The starting design was an 80-residue minibinder, two helices joined by a loop, set against a mostly helical surface of its target, an ABM domain-containing protein.

Target sequence: MSRFAPHLAPPYHAVIFTSLRRDGAPEDGYDAMAEEMAQRAARQPGYLGHESSRDADGFGITVSYWRDAEAVSGWKQEARHLLAQRLGRDRWYHHYVLRVACVERAYDGPEGR

Starting binder sequence: SGLREELRRLERYLEMNLRNSKNAYESAKEVKERFKEYFRSGKVRRDAAEDIIEFLEESLEEILRDKAELIRRLREVRAQ

This is the structural model for those sequences.
Amino acid sequence: MSRFAPHLAPPYHAVIFTSLRRDGAPEDGYDAMAEEMAQRAARQPGYLGHESSRDADGFGITVSYWRDAEAVSGWKQEARHLLAQRLGRDRWYHHYVLRVACVERAYDGPEGR
Amino acid sequence: SGLREELRRLERYLEMNLRNSKNAYESAKEVKERFKEYFRSGKVRRDAAEDIIEFLEESLEEILRDKAELIRRLREVRAQ
């Protein structure tokens, strides 16, 4: 099973969610909500894929890829209502940052230049 | 005219936001029902499930208010 998003020809948009998780138990709801959000992102118009990783210290990065700014806007509006600032701040994260970027160039390796 | 073109752009913008609002409502409603199920099955403990469900209920109310405002604005633009 590939951890890589499908190969995509630029331009496209990326939503980058970087976070530091609090220590938590499996039943604290985080994994369940993360799965719900991932499934719903994948069903959104304009979703192109995602990549995600989290280390043992709880530092994690999820990047989702989107066809255009309209798709990003639609997803952000839905995600805002699913992930309250209160829940993220109080239960799940010490800190998080959301960034939106346009991807102008992309190259596959190790052969690509 | 330029004014009519701006009104059409505003209408499309409002229609897009209304569609996104409807989708957000259905999504939050579905997730709330899933968390009720997660609580009953023990997948999510009670205090966490209660907080998440309460937040989603608040989100649903907010979305309904936002949707009503979008409908009002759309009617005003279309009346031009």
């Amino acid at each position: 099973m590939s951890r890589f998003a499908p190969h995509l020809a630029p331009p496209y948009h990326a939503v980058i969610f970087t976070s530091l998780r609090r220590d938590g138990a499996p039943e604290d709801g985080y994994d369940a909500m993360a799965e719900e959000m991932a499934q719903r992102a994948a069903r959104q118009p304009g979703y192109l894929g995602h990549e995600s990783s989290r280390d043992a210290d709880g530092f994690g990065i999820t990047v989702s890829y989107w066809r255009d700014a309209e798709a990003v806007s639609g997803w952000k509006q839905e995600a805002r209502h699913l992930l309250a600032q209160r829940l993220g701040r109080d239960r799940w994260y010490h800190h998080y940052v959301l960034r939106v970027a346009c991807v102008e160039r992309a190259y596959d390796g190790p052969e690509g230049r | 005219s330029g004014l009519r073109e701006e009104l059409r752009r505003l209408e499309r913008y409002l229609e897009m936001n209304l569609r996104n609002s409807k989708n957000a409502y259905e999504s939050a409603k579905e997730v709330k029902e899933r968390f009720k199920e997660y609580f009953r099955s023990g997948k999510v403990r009670r205090d966490a499930a209660e907080d998440i469900i309460e937040f989603l209920e608040e989100s649903l109310e907010e979305i309904l208010r936002d949707k009503a405002e979008l409908i009002r604005r759309l009617r005003e633009v279309r009346a031009q």

Along the binder's first helix, Val31 and Phe35 covered target Met33, while Glu30 and Arg34 formed salt bridges nearby. In the loop, the backbone of binder Arg45 hydrogen-bonded to that of target Glu27. The second helix ran past target Arg91, Trp92 and Leu87, then on to Leu82, His81 and Arg80. All structures and binding effects described here were computed, not measured in a laboratory.

## Design 1: Ala48

The first substitution put tryptophan in place of binder Ala48, which rested against target Asp28. It was predicted to weaken binding severely, leaving no reliable bound arrangement. A space that suited a methyl group probably could not hold an indole ring.

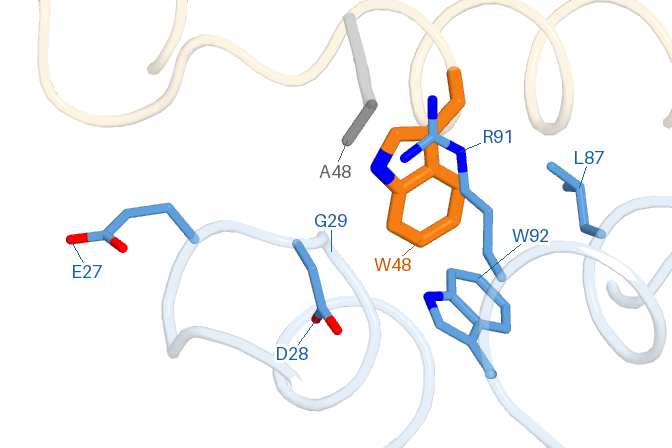
Tryptophan (orange) in place of Ala48 (gray), overlaid on the earlier pose, with target residues including Asp28, Arg91 and Trp92 in blue. Here and below, any dashes link polar atoms that lie close in one sampled model; a bond that most other predictions lack is treated as absent in the text.

## Design 2: Met16 and Phe55

This design had tyrosine in place of Met16, which touched target Glu70, and tryptophan in place of Phe55, which lay across target His81 through Ala84 and Leu87. Predicted binding fell sharply. The larger ring at 55 may have crowded the target, though the tyrosine could also have contributed.

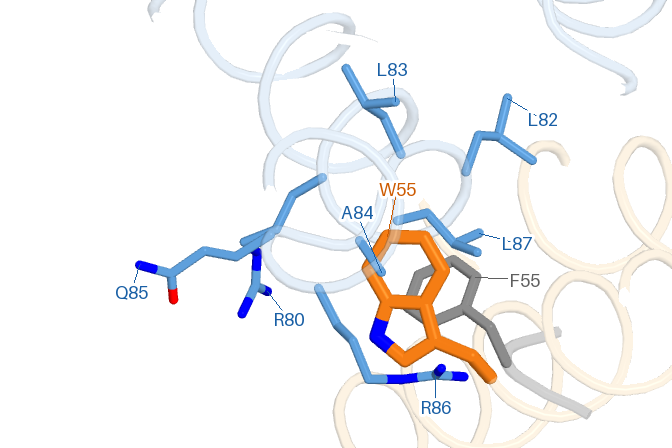
Tryptophan in place of Phe55, overlaid on the earlier pose near target Leu82, Ala84 and Leu87.

## Design 3: Met16

Next came arginine in place of Met16, the neighbor of target Glu70. Binding was predicted to stay about the same, so the starting design remained the current lead. Arginine kept the contact and added a salt bridge, perhaps earning little because both charges were already well served by water.

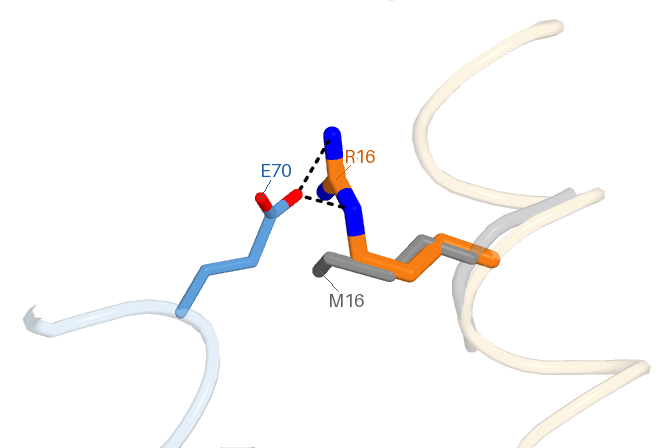
Arginine in place of Met16, beside target Glu70.

## Design 4: Asn20 and Ser21

Alanine went in place of Asn20 and histidine in place of Ser21. Both original residues grazed target Gln77, and Asn20 also brushed target Gly74. The pair made little difference to predicted binding and was not kept. Ala20 and His21 stayed at the fringe, and new packing elsewhere, of binder Ala24 and Ser27 against target His81 and Leu82 respectively, apparently added little.

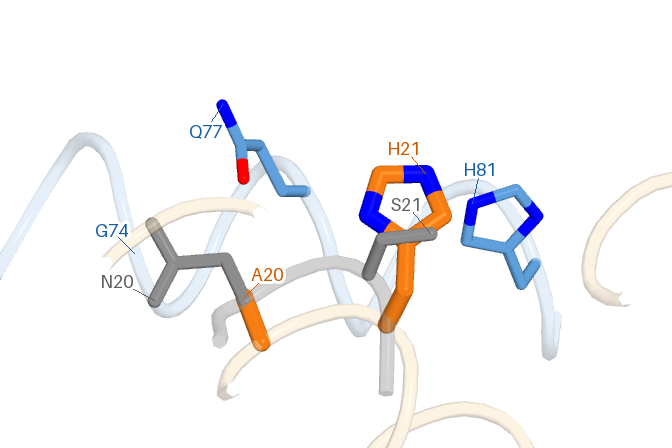
Alanine in place of Asn20 and histidine in place of Ser21, with target Gly74, Gln77 and His81.

## Design 5: Ile52 and Ser59

Here alanine stood in place of Ile52, which nestled against target Leu87 and Trp92, and tyrosine in place of Ser59, which hydrogen-bonded to the backbone of target His81. Together they were predicted to weaken binding greatly. Lost hydrophobic packing, a bulky ring displacing a close hydrogen bond, or both could have been responsible.

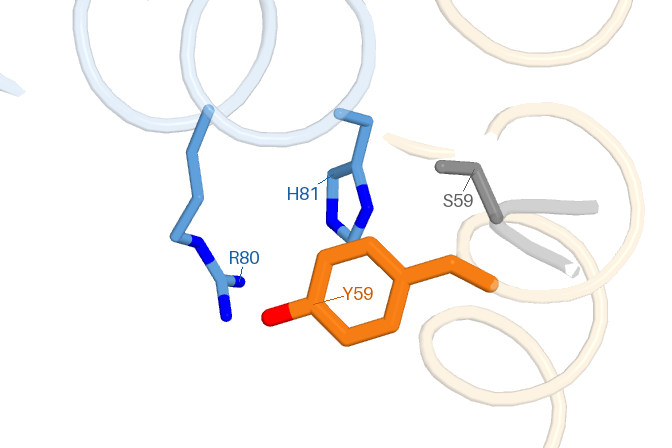
Tyrosine in place of Ser59, overlaid on the earlier pose by target Arg80 and His81.

## Design 6: Asp51

Isoleucine was tried in place of Asp51, a salt-bridge partner of target Arg91. Modelled binding became much weaker, and the binder could not be placed with confidence. Isoleucine offered the arginine no opposite charge, which suggested that the pairing mattered here.

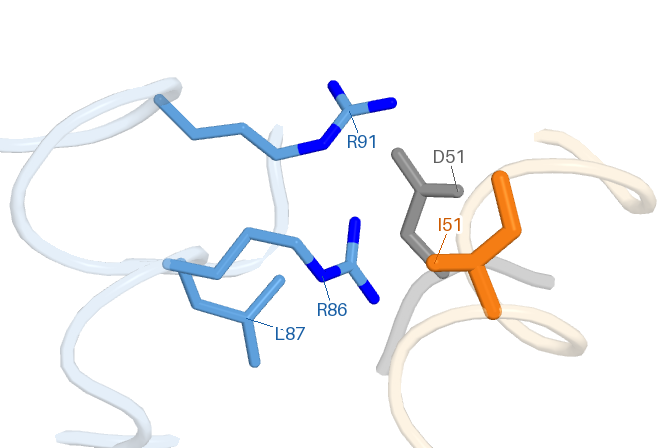
Isoleucine in place of Asp51, overlaid on the earlier pose with target Arg86, Leu87 and Arg91.

## Design 7: Ser27

This design carried lysine in place of Ser27, which sat against target Glu78 and hydrogen-bonded to it. The prediction was a steep loss of binding. Although lysine can pair with glutamate, it was probably too long for this spot, and nearby target Arg40 and Arg43 may have repelled it.

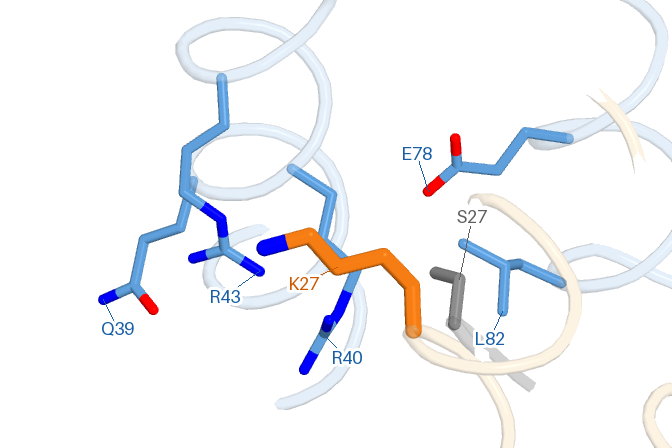
Lysine in place of Ser27, overlaid on the earlier pose among target Arg40, Arg43 and Glu78.

## Design 8: Arg19

Glutamate in place of Arg19 reversed a charge that had paired with target Glu70. Predicted binding was essentially unchanged, and the current lead stood. Binder Glu19 found no lasting partner, so the original salt bridge seemed dispensable.

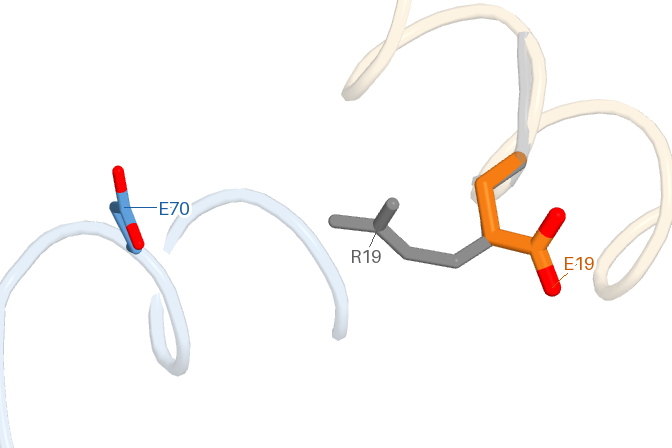
Glutamate in place of Arg19, with target Glu70.

## Design 9: Ile63

Threonine went in place of Ile63, which leaned on target His81. It was predicted neither to strengthen nor to weaken binding appreciably, and was set aside. Threonine still reached the histidine, as binder Ala24 now did, so a smaller, more polar side chain appeared sufficient.

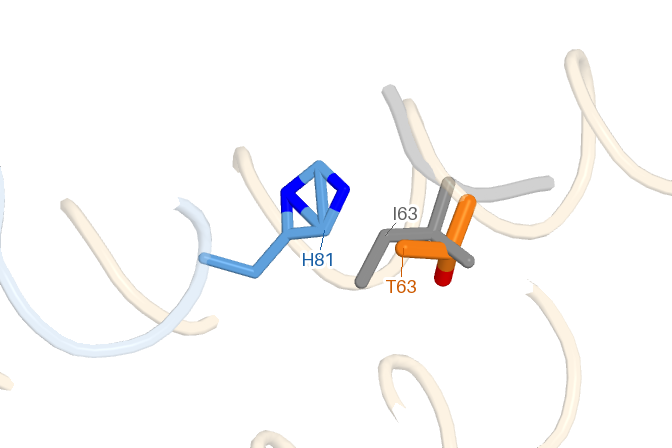
Threonine in place of Ile63, next to target His81.

## Design 10: Lys43 and Asp66

This design combined arginine in place of binder Lys43 with glutamate in place of Asp66. The lysine had only skimmed target Pro26, Glu27 and Ala32, and the aspartate had scarcely reached target Arg80 and His81. The pair was predicted to strengthen binding, and both substitutions entered the current lead.

Binder Arg43 lay against target Ala32 and formed a salt bridge with target Glu35. Binder Glu66 paired with target Arg80 and hydrogen-bonded to target His81. Each substitution kept its charge while extending its reach, a plausible source of the gain, though neither was tested alone.

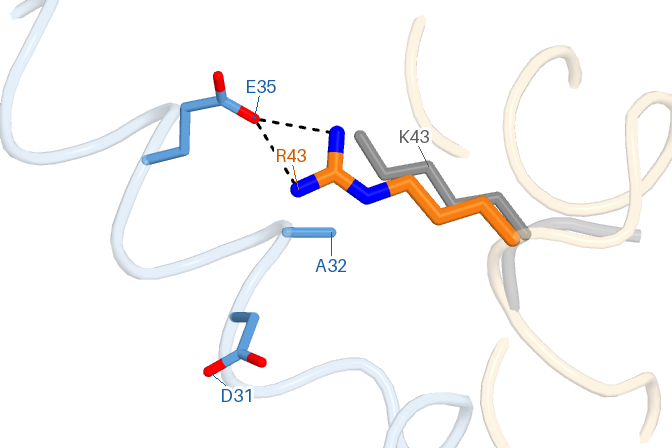
Arginine in place of Lys43, near target Asp31, Ala32 and Glu35.

## Design 11: Ile52

Leucine in place of Ile52 moved a branch on the side chain facing target Leu87 and Trp92. This was predicted to weaken binding drastically, with no dependable complex emerging. Since the two residues are alike in size and hydrophobicity, the site probably depended on isoleucine's shape.

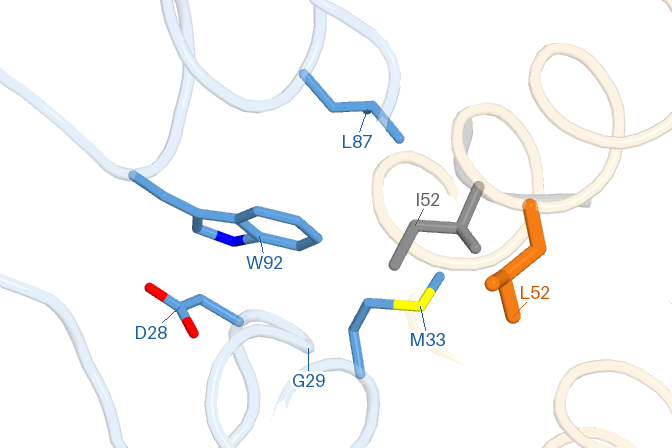
Leucine in place of Ile52, overlaid on the earlier pose near target Met33, Leu87 and Trp92.

## Design 12: Glu62 and Glu66

Glutamine went in place of Glu62, which touched target His81, and tryptophan in place of Glu66, the partner of target Arg80 and His81. Computed binding dropped far below that of the current lead. Removing two negative charges near the arginine was a likely cause, although tryptophan's bulk may also have mattered.

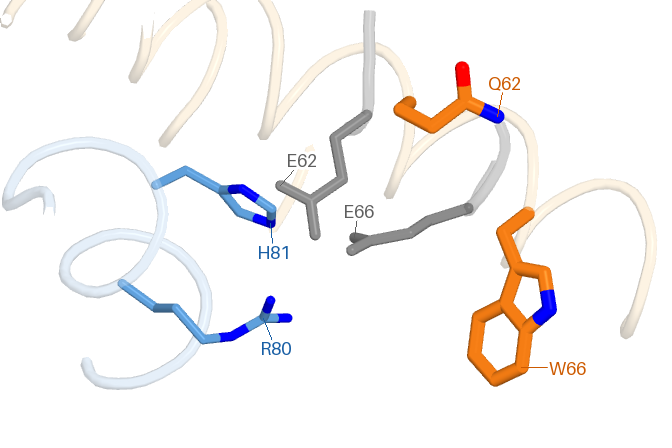
Glutamine in place of Glu62 and tryptophan in place of Glu66, overlaid on the earlier pose by target Arg80 and His81.

## Design 13: Arg43

In the binder's loop, tyrosine was put in place of Arg43, which contacted target Ala32 and Glu35. A large loss of binding was predicted. Tyrosine could not keep the salt bridge, and its neutral, rigid ring probably suited this acidic stretch less than either lysine or arginine.

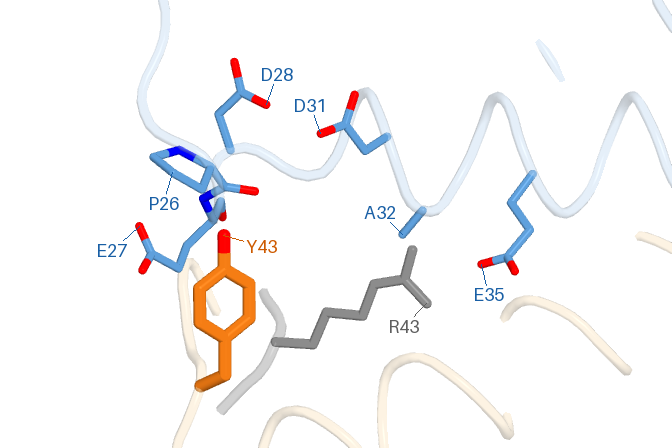
Tyrosine in place of binder Arg43, overlaid on the earlier pose near target Glu27, Ala32 and Glu35.

## Design 14: Ala48 and Glu66

Aspartate in place of Ala48, beside target Asp28, came with phenylalanine in place of Glu66, which engaged target Arg80 and His81. The combination was predicted to weaken binding substantially. One substitution brought like charges together and the other removed a salt bridge, so either could have explained the result.

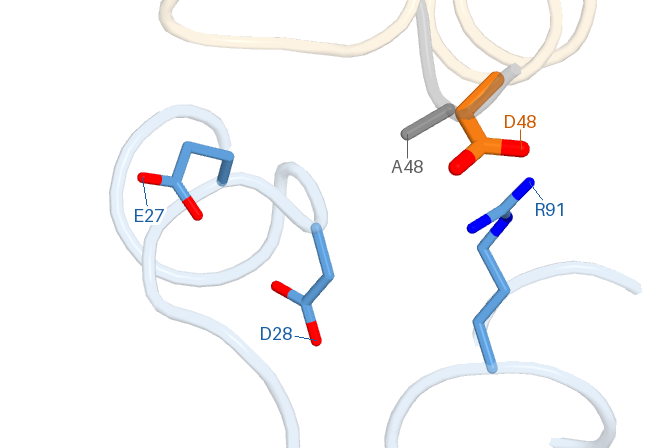
Aspartate in place of Ala48, overlaid on the earlier pose with target Glu27, Asp28 and Arg91.

## Design 15: Phe55

Alanine in place of Phe55 removed the ring that spanned target His81 through Ala84 and Leu87. The substitution was predicted to strengthen binding and joined binder Arg43 and Glu66 in the current lead.

Ala55 touched only target Leu87, so its contacts alone did not explain the gain. Possibly the ring had been a tight fit, and removing it let the helix sit more comfortably. That would agree with the tryptophan result in design 2, although a second substitution clouded that case.

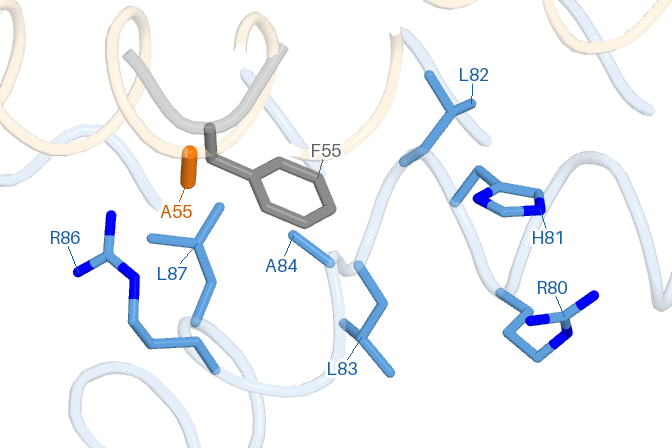
Alanine in place of Phe55, with target His81, Leu82, Ala84 and Leu87.

## Design 16: Asn17 and Glu66

Histidine stood in place of Asn17, which brushed target Gln77, and tryptophan in place of Glu66, still paired with target Arg80 and His81. Predicted binding weakened sharply. The asparagine had made so little contact that losing the glutamate seemed the likelier cause, though this was not isolated.

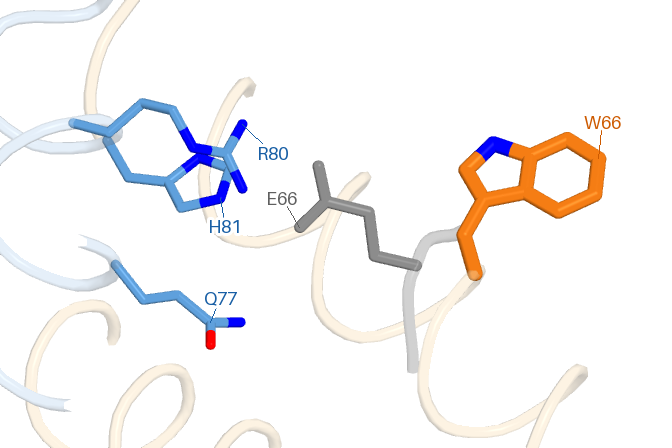
Tryptophan in place of Glu66, overlaid on the earlier pose near target Gln77, Arg80 and His81.

## Design 17: Ile63

Leucine was tried in place of Ile63, against target His81. Modelled binding held roughly level, and the current lead kept its isoleucine. Leucine preserved the contact, while binder Ala24 and Glu66 picked up interactions with target Gln77. As with threonine, exact shape seemed unimportant here.

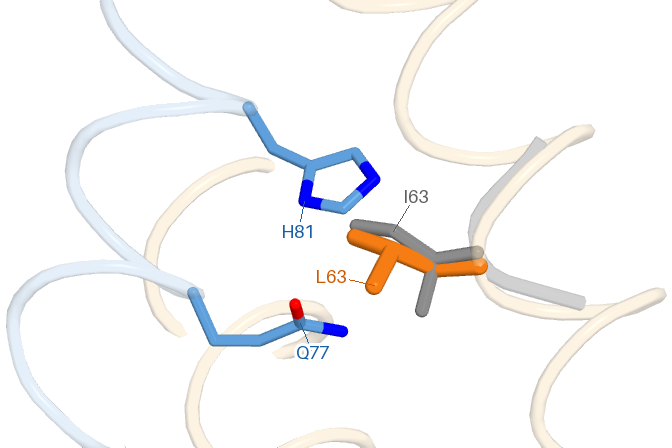
Leucine in place of Ile63, with target Gln77 and His81.

## Design 18: Gly42

Asparagine went in place of Gly42, a loop residue in glancing contact with target Glu27. It was predicted to weaken binding greatly. The contacts offered no clear reason, but glycine allows backbone angles that are costly for most residues, and the loop may have needed that freedom.

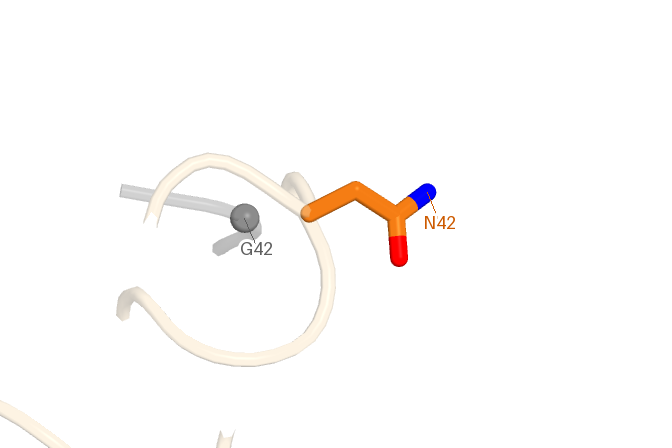
Asparagine in place of Gly42, overlaid on the earlier pose, with no target residue close enough to show.

## Design 19: Ile52 and Glu58

Leucine in place of Ile52, against target Leu87 and Trp92, was paired with aspartate in place of Glu58, which formed a salt bridge with target Arg86. Binding was predicted to be far weaker. Leucine alone had done similar damage in design 11 and may have sufficed here, leaving the effect of the shorter acid unknown.

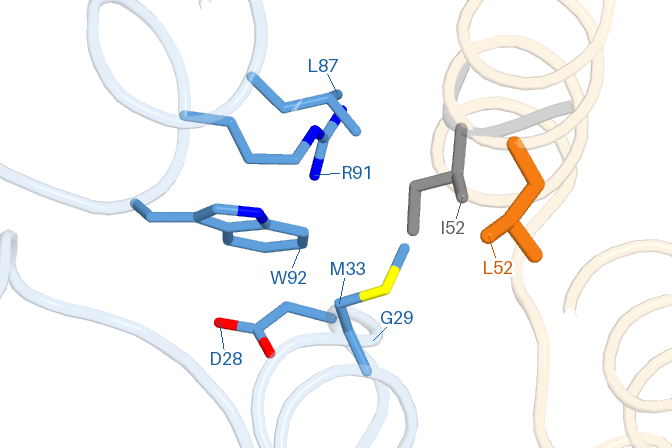
Leucine in place of Ile52, overlaid on the earlier pose among target Leu87, Arg91 and Trp92.

## What the predictions favored

The best overall was design 15, with arginine in place of Lys43, alanine in place of Phe55 and glutamate in place of Asp66. It was predicted to bind far more strongly than the starting design, through a confidently modelled interface.

Final binder sequence: SGLREELRRLERYLEMNLRNSKNAYESAKEVKERFKEYFRSGRVRRDAAEDIIEALEESLEEILREKAELIRRLREVRAQ

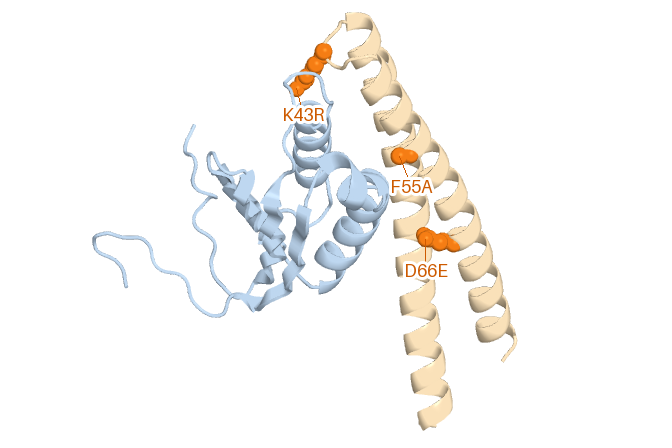
The whole final complex, with the target in pale blue, the binder in pale orange and the side chains that differ from the start as orange spheres.

The predictions favored a closely fitted hydrophobic center. Binder Val31, Phe35 and Leu56 covered the patch around target Met33 and Leu82, though they were never varied. Against target Leu87 and Trp92, binder position 52 preferred isoleucine even to leucine. Small side chains did best where the proteins came close: alanine at binder positions 48 and 55, and hydrogen-bonding serine at 27 and, less certainly, 59.

Around that center, the models favored complementary charges with enough reach: binder Arg43 for target Glu35, binder Asp51 for target Arg86 and Arg91, and probably binder Glu62 and Glu66 for target Arg80. Binder positions 19, 20, 21 and 63 tolerated the substitutions tried, and 16 accepted arginine. The changes to avoid, by these predictions, were adding bulk at the close contacts, reshaping Ile52, replacing the loop's Gly42, and trading the charges that faced target Glu35, Arg80 and Arg91 for hydrophobic or aromatic side chains.